# Antibody designs against the bacterial co-chaperonin GroES

GroES target (residues written without a prefix): MKFKPLADRILGKIEEQEQKTESGIIIPDTAKEKPQKAKVEAVGGDVEHVKVGDLVLFAKYSGTELKLNDQDYIILKEDDVLGIFE

Starting Fv (H: heavy, L: light, each numbered sequentially): VH: EVQLVQSGAEVKKPGESLKISCKGSGYSFTLYFIGWVRQMPGKGLEWMGIILPLKDESRYSPSFQGQVTISADKSITTAYLQWSSLKASDTAMYYCARGPSVTSQDAFGLWGQGTLVTVSS VL: DIVMTQTPLSSPVTLGQPASISCRSSQSLKGVLKERALSWLQQRPGQPPRLLIYEASNRASGVPDRFSGSGAGTDFTLKISRVEAEDVGVYYCMQEFRLPLTFGGGTKVEIK

Structure prediction before any mutation:
Amino acid sequence: MKFKPLADRILGKIEEQEQKTESGIIIPDTAKEKPQKAKVEAVGGDVEHVKVGDLVLFAKYSGTELKLNDQDYIILKEDDVLGIFE
Amino acid sequence: EVQLVQSGAEVKKPGESLKISCKGSGYSFTLYFIGWVRQMPGKGLEWMGIILPLKDESRYSPSFQGQVTISADKSITTAYLQWSSLKASDTAMYYCARGPSVTSQDAFGLWGQGTLVTVSS
Amino acid sequence: DIVMTQTPLSSPVTLGQPASISCRSSQSLKGVLKERALSWLQQRPGQPPRLLIYEASNRASGVPDRFSGSGAGTDFTLKISRVEAEDVGVYYCMQEFRLPLTFGGGTKVEIK
């Protein structure tokens, strides 16, 4: 299923992070922090500053979580984006 | 040291205005949510609302929407809770608490000492 | 709004014995950013609330290991393995998953 954001909305992908101990043992997902970052996969027609491929930082309690094809996404307004990592 | 220090106890009459404060020290004030919590005498805790000072954006619990104003002054690292016209039912202890930041998933782990507001004829 | 239901309302406990407090949410607290957006607070008599447990099972700094949290989804538990006199107070669960934030009704722990 393909999703197209409308207006000033952005589709961002929340990526899983893998952590290991010094011995190489994988840390369980329940112990991991998930940063408020998303990789932009699509943008609506009114989006002015954020581009597909950007890694963005967004505000807590913003956006709508969405699961597509067993992958975790978030829908944000551009105004909820605090910055772009370069 | 990292702390939240609230303004002192208030004794007011119905119809009077009031603005109480919560000063944050020892951390990047604008980057953390600040929440306000009411505790009526002998009762439990109730979230009133939160503010992110960076965006100057307040969000209210429904029962407090339109009843109070939450604001912040970034220049003096202070959050505020404000009534335009107090009622006797506003008699309570009020706490501020620091929650998550824009870069982390921190819990509400830092609490002010509380401000007792008494509203009586 | 997410309703948080705590049981029991009162938990009188013999000193040195365990206590267990239940918290149930009206919606799952599992999210993409936090899997268990549930905290436990302690309020000792005459004091402000104090964070005990965050993300359902992590002890906050300075919290003794006799306090433990567990649970996921909609069902969460706070346990005190051996109640001490200093543990008297009211305990609240709090969801941090979605605005508006909401508390459970509280559980009074007291020594009988």
């Amino acid at each position: 299923m393909k999703f197209k954001p409308l207006a000033d909305r952005i589709l961002g992908k929340i990526e899983e992070q893998e952590q290991k101990t010094e011995s190489g043992i994988i840390i369980p997902d329940t112990a991991k922090e998930k940063p408020q970052k998303a990789k932009v996969e699509a943008v609506g027609g009114d989006v002015e500053h954020v581009k597909v491929g950007d890694l963005v930082l967004f505000a807590k309690y913003s956006g709508t979580e969405l699961k597509l094809n067993d992958q975790d996404y978030i829908i944000l307004k551009e105004d909820d984006v605090l910055g772009i990592f370069e | 040291e990292v702390q939240l220090v609230q303004s002192g106890a208030e004794v007011k009459k119905p119809g009077e205005s009031l603005k109480i404060s919560c000063k944050g020290s020892g951390y990047s004030f604008t980057l953390y949510f600040i929440g306000w919590v009411r505790q009526m005498p002998g009762k439990g805790l109730e979230w009133m609302g939160i503010i992110l000072p960076l965006k100057d954006e307040s969000r209210y619990s429904p029962s407090f929407q339109g009843q109070v104003t939450i604001s912040a002054d970034k220049s003096i690292t202070t959050a505020y809770l404000q009534w335009s016209s107090l009622k006797a039912s506003d008699t309570a202890m009020y706490y501020c608490a620091r929650g998550p930041s824009v870069t982390s998933q921190d819990a509400f782990g830092l609490w002010g000492q509380g401000t007792l507001v008494t509203v009586s004829s | 709004d997410i309703v948080m239901t705590q049981t029991p309302l009162s938990s009188p406990v013999t000193l040195g014995q365990p206590a267990s407090i239940s918290c149930r949410s009206s919606q799952s607290l599992k999210g993409v950013l936090k899997e268990r957006a549930l905290s436990w607070l302690q309020q000792r008599p005459g004091q402000p609330p104090r964070l005990l447990i965050y993300e359902a099972s992590n002890r906050a700094s300075g919290v003794p290991d006799r306090f433990s949290g567990s649970g996921a989804g909609t069902d969460f538990t706070l346990k005190i393995s051996r109640v001490e006199a200093e543990d008297v107070g009211v305990y609240y669960c709090m969801q941090e998953f979605r605005l508006p934030l909401t508390f459970g009704g509280g559980t009074k722990v007291e020594i009988k």

All structures and binding outcomes here come from computation, and none from experiment.

## The light-chain loops

Could tryptophan in place of L:Leu33 weaken the interaction with the target?

Result: Unlikely; it is predicted to strengthen it greatly. In CDR-L1, leucine rests against Phe58, while tryptophan also reaches Ile14 and Gln36, so its broad ring probably buries more surface. The pose shifts as well: L:Glu96 gains a backbone hydrogen bond to Tyr61, L:Arg98 forms a salt bridge with Glu65, and L:Lys34 escapes the like charge of Lys60, although L:Val32 loses its backbone bond to Glu65. Tryptophan is carried forward.

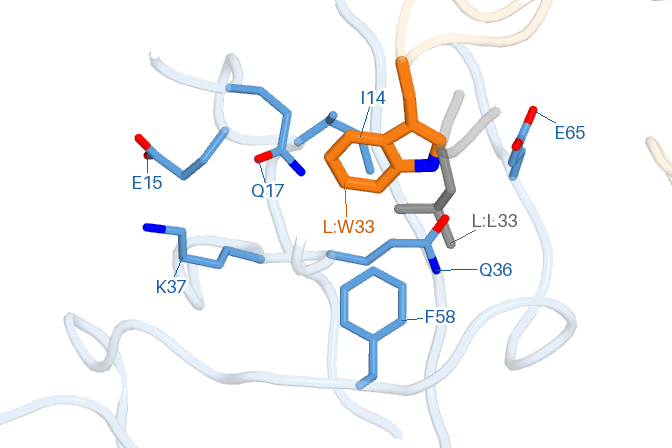
Tryptophan (orange) in place of L:Leu33 (gray), with target residues including Ile14, Gln36 and Phe58 in blue. Only one of the repeated predictions is pictured each time, with dashes for its possible hydrogen bonds; the text goes by what most predictions agree on, which may be fewer bonds.

Will the target be bound less tightly with aspartate in place of L:Ala37?

Result: No, more tightly, according to the prediction. Alanine at this CDR-L1 position has no steady target contact, whereas aspartate forms a salt bridge with Lys60. Giving that lysine an oppositely charged partner is the likely benefit, and H:Phe33 also gains contact with Ala59. Aspartate joins tryptophan in the best design so far.

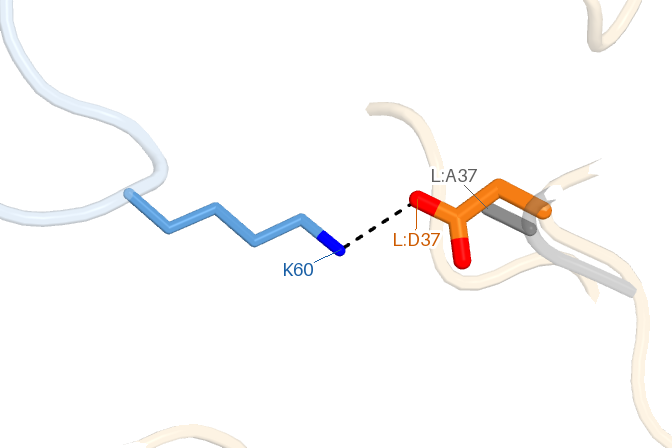
Aspartate in place of L:Ala37, with target Lys60.

If tyrosine were put in place of L:Phe97, would you call the design a stronger or weaker binder?

Result: Neither; predicted binding is comparable to before. The CDR-L3 phenylalanine only grazes Tyr61, and tyrosine makes a hydrogen bond to Glu65. That bond may merely repay the cost of taking both polar groups away from water. The substitution is not kept.

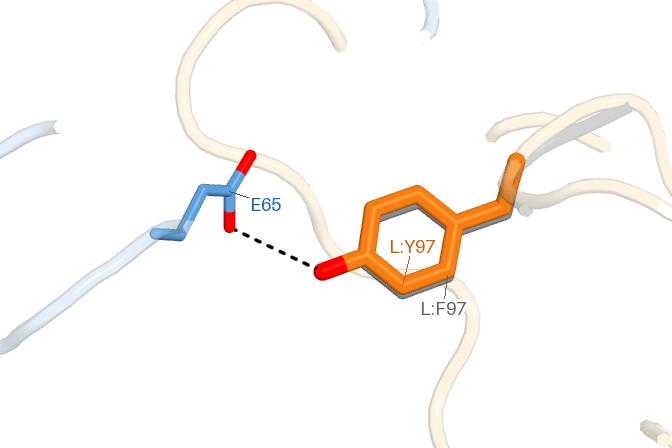
Tyrosine in place of L:Phe97, with target Glu65.

Could leucine in place of both H:Thr103 and L:Trp33 weaken the interaction?

Result: Yes, it is predicted to weaken it. In CDR-H3, leucine keeps the main-chain hydrogen bond with Lys34 but loses threonine's bond to Glu33. In CDR-L1, leucine still meets Ile14 and Gln36 but gives up tryptophan's contacts with Gln17 and Phe58 and its hydrogen bond to Gln36. This design alone cannot divide the cost between the substitutions, and both are dropped.

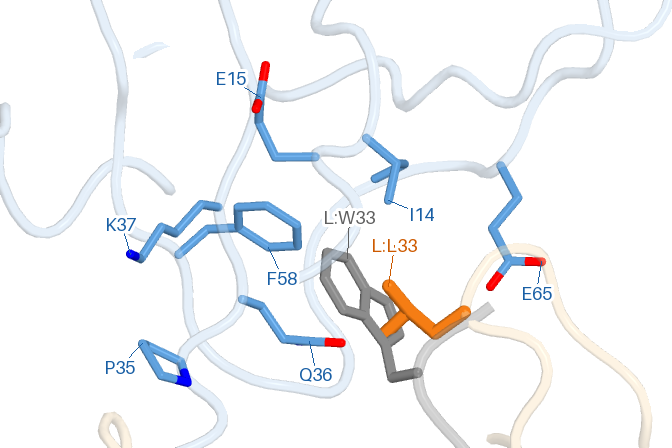
Leucine in place of L:Trp33, with target Ile14, Gln36 and Phe58.

Will the target be bound less tightly with methionine in place of L:Trp33 and lysine in place of L:Phe97?

Result: No, it is expected to be bound more tightly. Methionine covers less than tryptophan, lying against Gln17 and Gln36. However, neighbouring L:Val32 trades Asp72 for Gln36 and Phe58, and L:Glu35 gains a salt bridge with Lys60. The new lysine brushes Tyr61, as phenylalanine does, and also Glu65. A flexible methionine may let the loop settle, and a positive charge may suit Glu65, but neither effect is isolated. Both substitutions enter the best design so far, alongside L:Asp37.

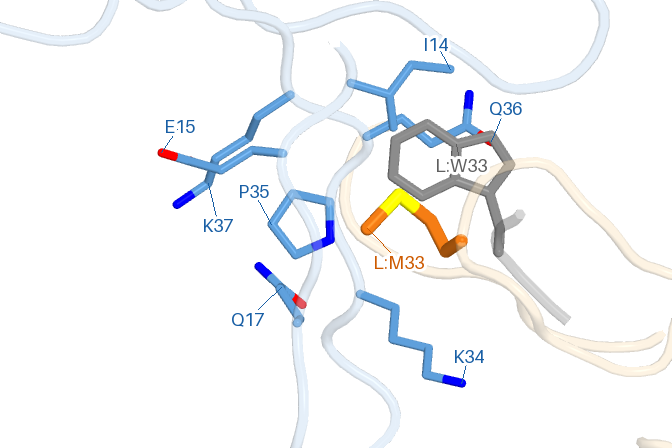
Methionine in place of L:Trp33, with target Ile14, Gln17 and Gln36.

## CDR-H3 and CDR-L1 around the target's Glu33–Gln36 loop

With only leucine in place of H:Thr103, would you call the design a stronger or weaker binder?

Result: Neither; computed binding stays about level. The hydrogen bond to Glu33 disappears with threonine's hydroxyl, while the main-chain bond with Lys34 survives. The hydroxyl therefore seems dispensable. This points to L:Leu33 as the liability in the earlier double-leucine design, although the surrounding sequence differs. Threonine stays.

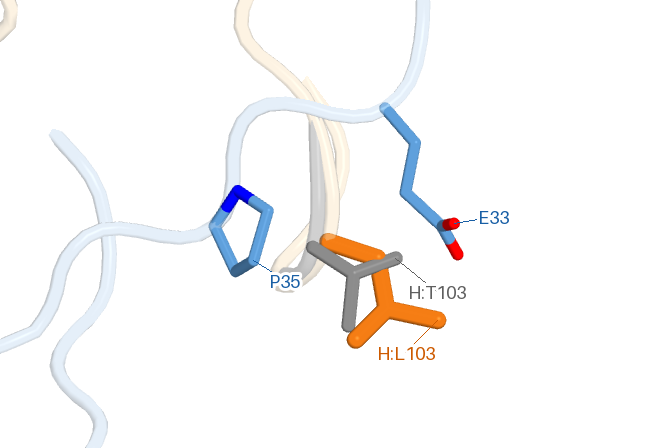
Leucine in place of H:Thr103, with target Glu33 and Pro35.

Could isoleucine in place of L:Val32 weaken the interaction?

Result: Unlikely; the modelled interaction stays similar. Valine nestles among Ile14, Gln36, Phe58 and Glu65, and isoleucine retains all but Phe58. The patch apparently accepts either branched hydrophobic side chain without rewarding the extra carbon. Valine stays.

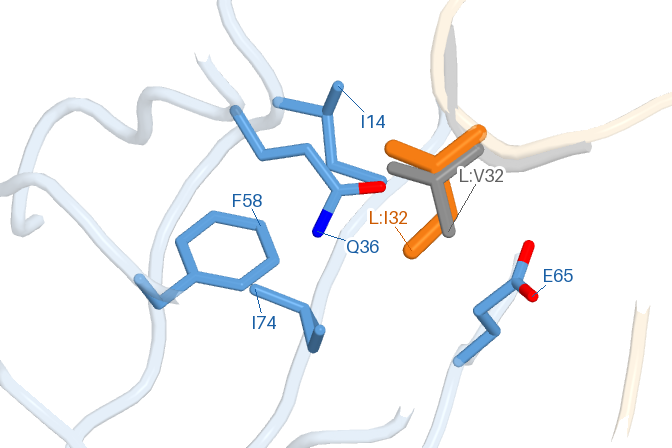
Isoleucine in place of L:Val32, with target Ile14, Gln36, Phe58 and Glu65.

Will the target be bound less tightly with serine in place of H:Thr103 and aspartate in place of H:Ser104?

Result: Yes, far less tightly in the prediction. H:Ser103 holds neither the bond to Glu33 nor the main-chain bond with Lys34, and H:Asp104 loses serine's faint contact with Lys32, Glu33 and Lys34. Elsewhere, H:Pro100 leaves Tyr61, and L:Val32 leaves Gln36 and Phe58. Repulsion between aspartate and Glu33 could displace the loop, but the substitutions are not tested separately. Neither is kept.

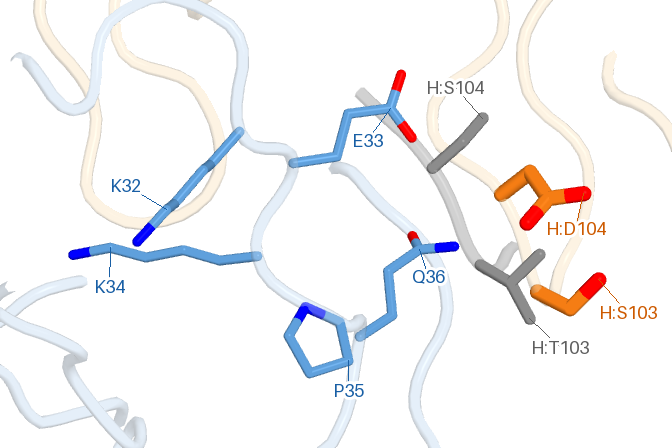
Serine in place of H:Thr103 and aspartate in place of H:Ser104, with target Lys32 through Gln36.

Given serine in place of H:Gln105 and valine in place of L:Met33, would you expect a stronger or weaker binder?

Result: Much weaker, as modelled. Glutamine hydrogen-bonds to the Lys34 backbone and lies along Lys34 and Gln36, whereas serine only skims Glu33 and Lys34. Valine keeps methionine's contact with Gln36 but misses Gln17. H:Thr103 also loses its hydrogen bonds, and H:Ile50 parts from Tyr61. Either replacement may be too short to span the gap, and both are discarded.

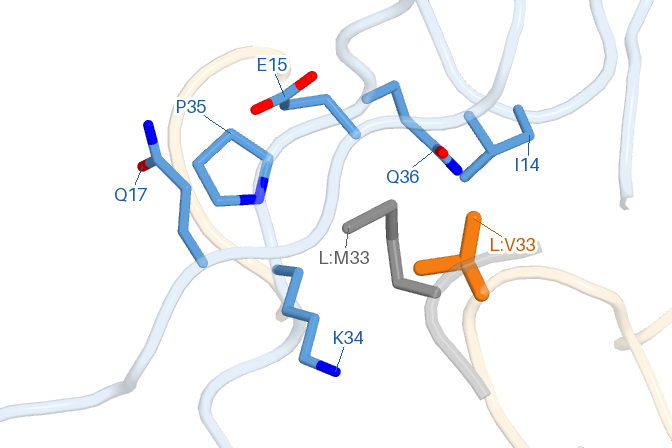
Valine in place of L:Met33, with target Gln17 and Gln36.

## Around the target's Lys60 and Tyr61

Could methionine in place of H:Pro100 weaken the interaction?

Result: Yes, the predicted weakening is large. Both residues contact Lys60 and Tyr61, so the direct contacts do not explain it. Elsewhere, H:Phe33 loses Ala59, H:Ile50 loses Tyr61, and H:Thr103 loses its bond to Glu33. Proline restricts the backbone and may hold CDR-H3 in a shape that supports those contacts. It is retained.

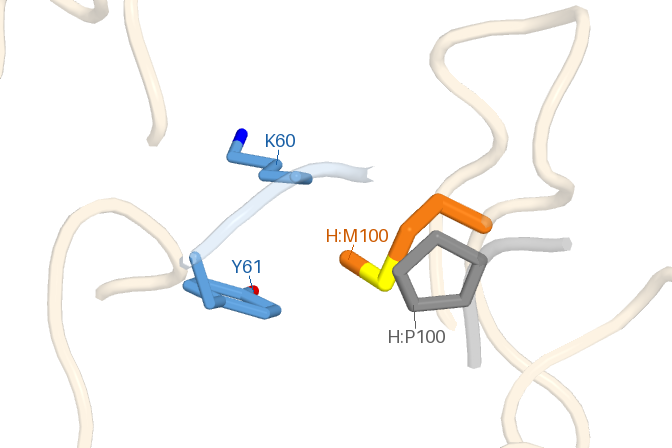
Methionine in place of H:Pro100, with target Lys60 and Tyr61.

Will the target be bound less tightly with alanine in place of L:Lys34 and lysine in place of L:Arg98?

Result: Yes, less tightly, by the computed comparison. Alanine removes a CDR-L1 salt bridge with Glu16, while the CDR-L3 lysine, like arginine, scarcely reaches Tyr61. H:Ile50 and H:Pro100 also come away from Tyr61, and L:Val32 from Gln36. The lost charge pair is a plausible cause, though not an isolated one. Neither substitution goes forward.

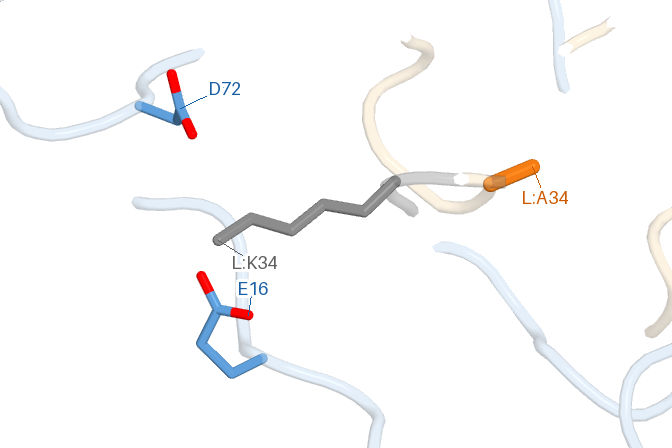
Alanine in place of L:Lys34, with target Glu16 and Asp72.

If glutamate were put in place of L:Asp37, would the binder be stronger or weaker?

Result: Weaker, the prediction says. Either acid forms the salt bridge with Lys60. With glutamate, however, L:Lys34 sits near that same positive charge, H:Thr103 loses its bond to Glu33, and L:Val32 loses Gln36 and Phe58. Fitting the longer side chain probably nudges the loops out of position, so length seems to matter along with charge. Aspartate stays.

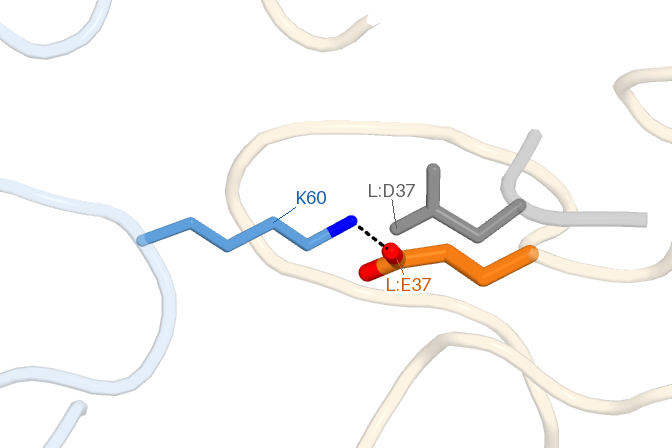
Glutamate in place of L:Asp37, with target Lys60.

Could threonine in place of H:Arg59 weaken the interaction?

Result: Unlikely; it is expected to stay similar. The CDR-H2 arginine hydrogen-bonds to the Tyr61 backbone, while threonine makes no lasting contact. The backbone bonds from L:Glu96 to Lys60 and Tyr61 vanish too. The contacts do not explain why these losses cost so little. The best design so far keeps arginine.

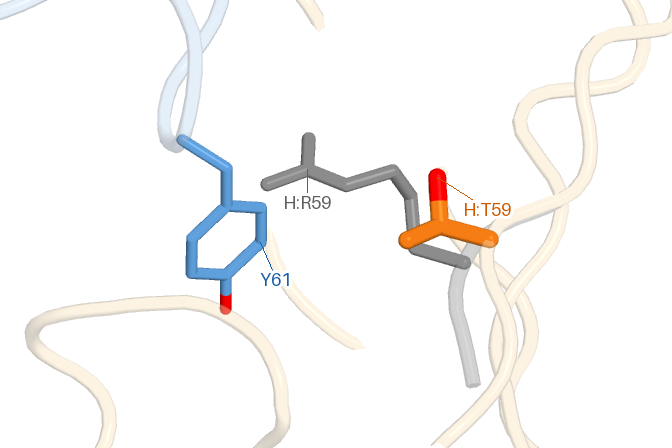
Threonine in place of H:Arg59, with target Tyr61.

## CDR-H1 and CDR-H3

Will the target be bound less tightly with serine in place of H:Phe33 and glutamine in place of H:Asp106?

Result: Yes, modelled binding is far looser. The CDR-H1 phenylalanine lies against Ala59, Lys60 and Tyr61, whereas the CDR-H3 aspartate has only a glancing contact with Lys32. Neither replacement engages the target steadily, and a new contact between L:Met33 and Ile14 does not compensate. Losing the ring is the likelier cause, though the pairing leaves that uncertain. Both are dropped.

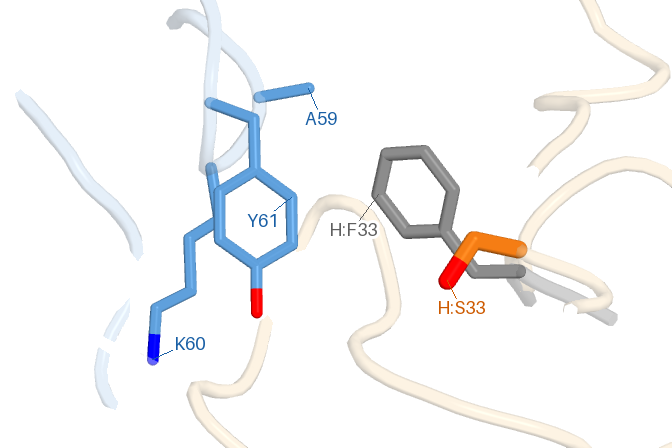
Serine in place of H:Phe33, with target Ala59, Lys60 and Tyr61.

With tyrosine in place of H:Thr103, would you call the design a stronger or weaker binder?

Result: Neither; its predicted affinity is comparable. Like leucine, tyrosine gives up the bond to Glu33 and preserves the main-chain bond with Lys34. This position seems to tolerate quite different side chains while its backbone stays paired with the target loop. Threonine remains.

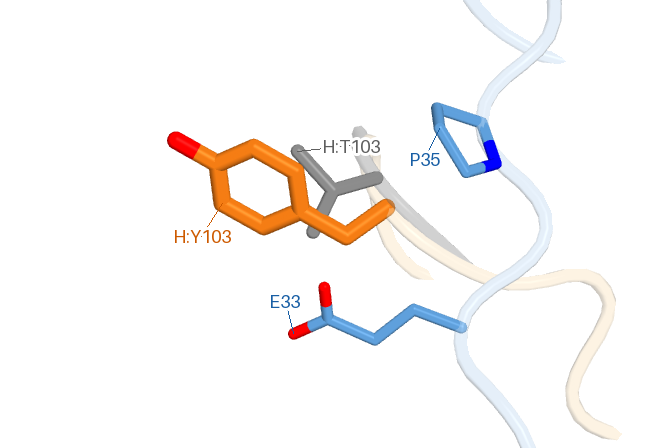
Tyrosine in place of H:Thr103, with target Glu33 and Pro35.

Could tryptophan in place of H:Phe33 weaken the interaction?

Result: Yes, it is computed to weaken it greatly. Tryptophan still meets Tyr61 and adds a hydrogen bond to the Lys60 backbone. However, it loses phenylalanine's close fit against Ala59 and Lys60, and H:Ile50 separates from Tyr61. Together with the serine design, this suggests a space suited to phenylalanine's size, where a hydrogen bond cannot offset poorer packing. Phenylalanine is kept.

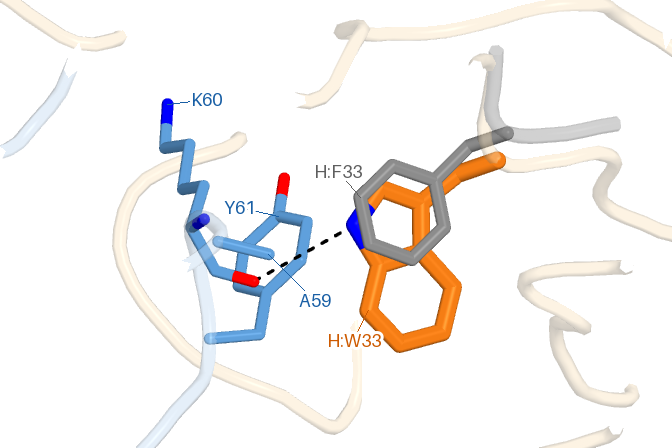
Tryptophan in place of H:Phe33, with target Ala59, Lys60 and Tyr61.

## Light-chain loops and adjoining framework

Will the target be bound less tightly with alanine in place of L:Val32 and aspartate in place of L:Lys97?

Result: Yes, it is predicted to be held less tightly. Alanine exchanges valine's packing against Ile14, Gln36, Phe58 and Glu65 for a backbone bond to Glu65 and contact with Asp72. Aspartate still brushes Tyr61 but no longer Glu65. Lys60 loses its salt bridge with L:Glu35 and now has L:Lys34 nearby. Reduced hydrophobic contact and a poorer arrangement of charges could each contribute. Neither substitution is kept.

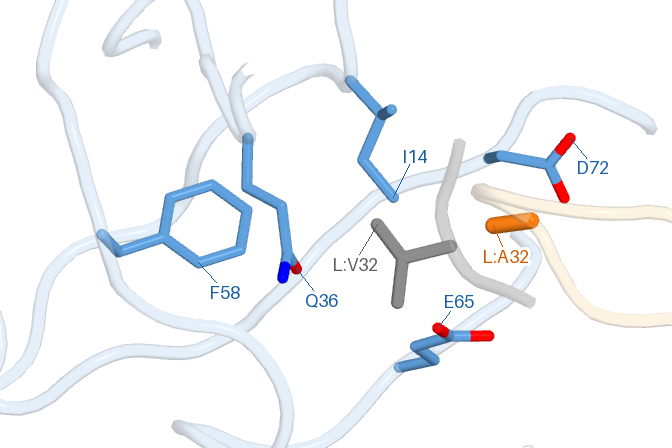
Alanine in place of L:Val32, with target Ile14, Gln36, Phe58, Glu65 and Asp72.

Given tryptophan in place of L:Tyr54 and phenylalanine in place of L:Lys97, would you expect a stronger or weaker binder?

Result: Far weaker, as computed. The framework tyrosine just grazes Lys32, while tryptophan leans on Thr30. Phenylalanine keeps a faint contact with Tyr61 but none with Glu65. Other contacts rearrange: gains include a salt bridge from L:Arg98 to Glu65, but H:Phe33 loses Ala59, H:Thr103 its bond to Glu33, and L:Val32 its contact with Gln36. The bulkier framework ring, the missing lysine or both may be responsible, and the pair is discarded.

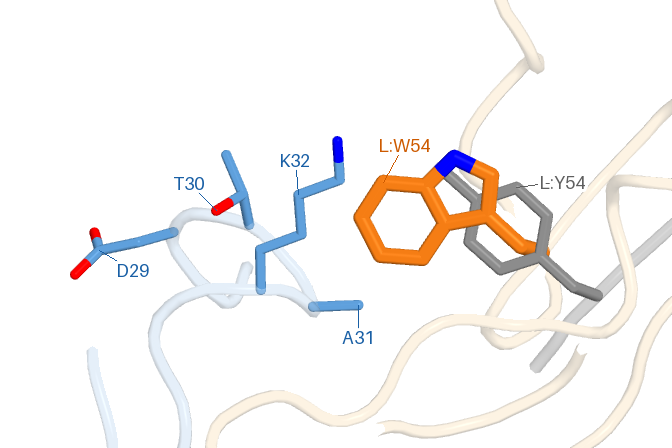
Tryptophan in place of L:Tyr54, with target Asp29 through Lys32.

## What GroES wants from a binder

The best design overall carries methionine in place of L:Leu33, aspartate in place of L:Ala37 and lysine in place of L:Phe97. Its interface is modelled with confidence, and it is predicted to bind far better than the start.

Its sequence: VH: EVQLVQSGAEVKKPGESLKISCKGSGYSFTLYFIGWVRQMPGKGLEWMGIILPLKDESRYSPSFQGQVTISADKSITTAYLQWSSLKASDTAMYYCARGPSVTSQDAFGLWGQGTLVTVSS VL: DIVMTQTPLSSPVTLGQPASISCRSSQSLKGVMKERDLSWLQQRPGQPPRLLIYEASNRASGVPDRFSGSGAGTDFTLKISRVEAEDVGVYYCMQEKRLPLTFGGGTKVEIK

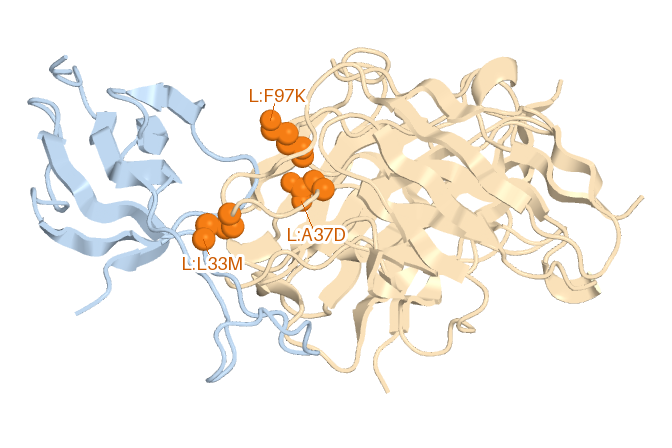
The whole final complex, with the target pale blue, the binder pale orange and side chains that differ from the start as orange spheres.

The predictions favor a binder that surrounds the target's Lys60 and Tyr61. H:Phe33 and H:Pro100 fit against both, while hydrophobic H:Ile50, L:Leu99 and L:Leu101 flank the tyrosine. The lysine pairs with the acids L:Glu35 and L:Asp37, and at the latter position aspartate is preferred to glutamate.

Around the target's Gln36, they favor a branched hydrophobic residue such as L:Val32 beside a long one such as L:Met33. Paired substitutions lend more tentative support to positive charges at L:Lys34 and L:Lys97, near Glu16 and Glu65, and to the long polar H:Gln105. The side chains of H:Thr103 and H:Arg59 have room to vary, although every tolerated replacement of the threonine keeps its main-chain bond with the target's Lys34.

The predictions argue against resizing H:Phe33, putting methionine in place of H:Pro100 and, less certainly, adding an acid at H:Ser104 or bulk at L:Tyr54. They favor a new contact mainly when the packing around it survives.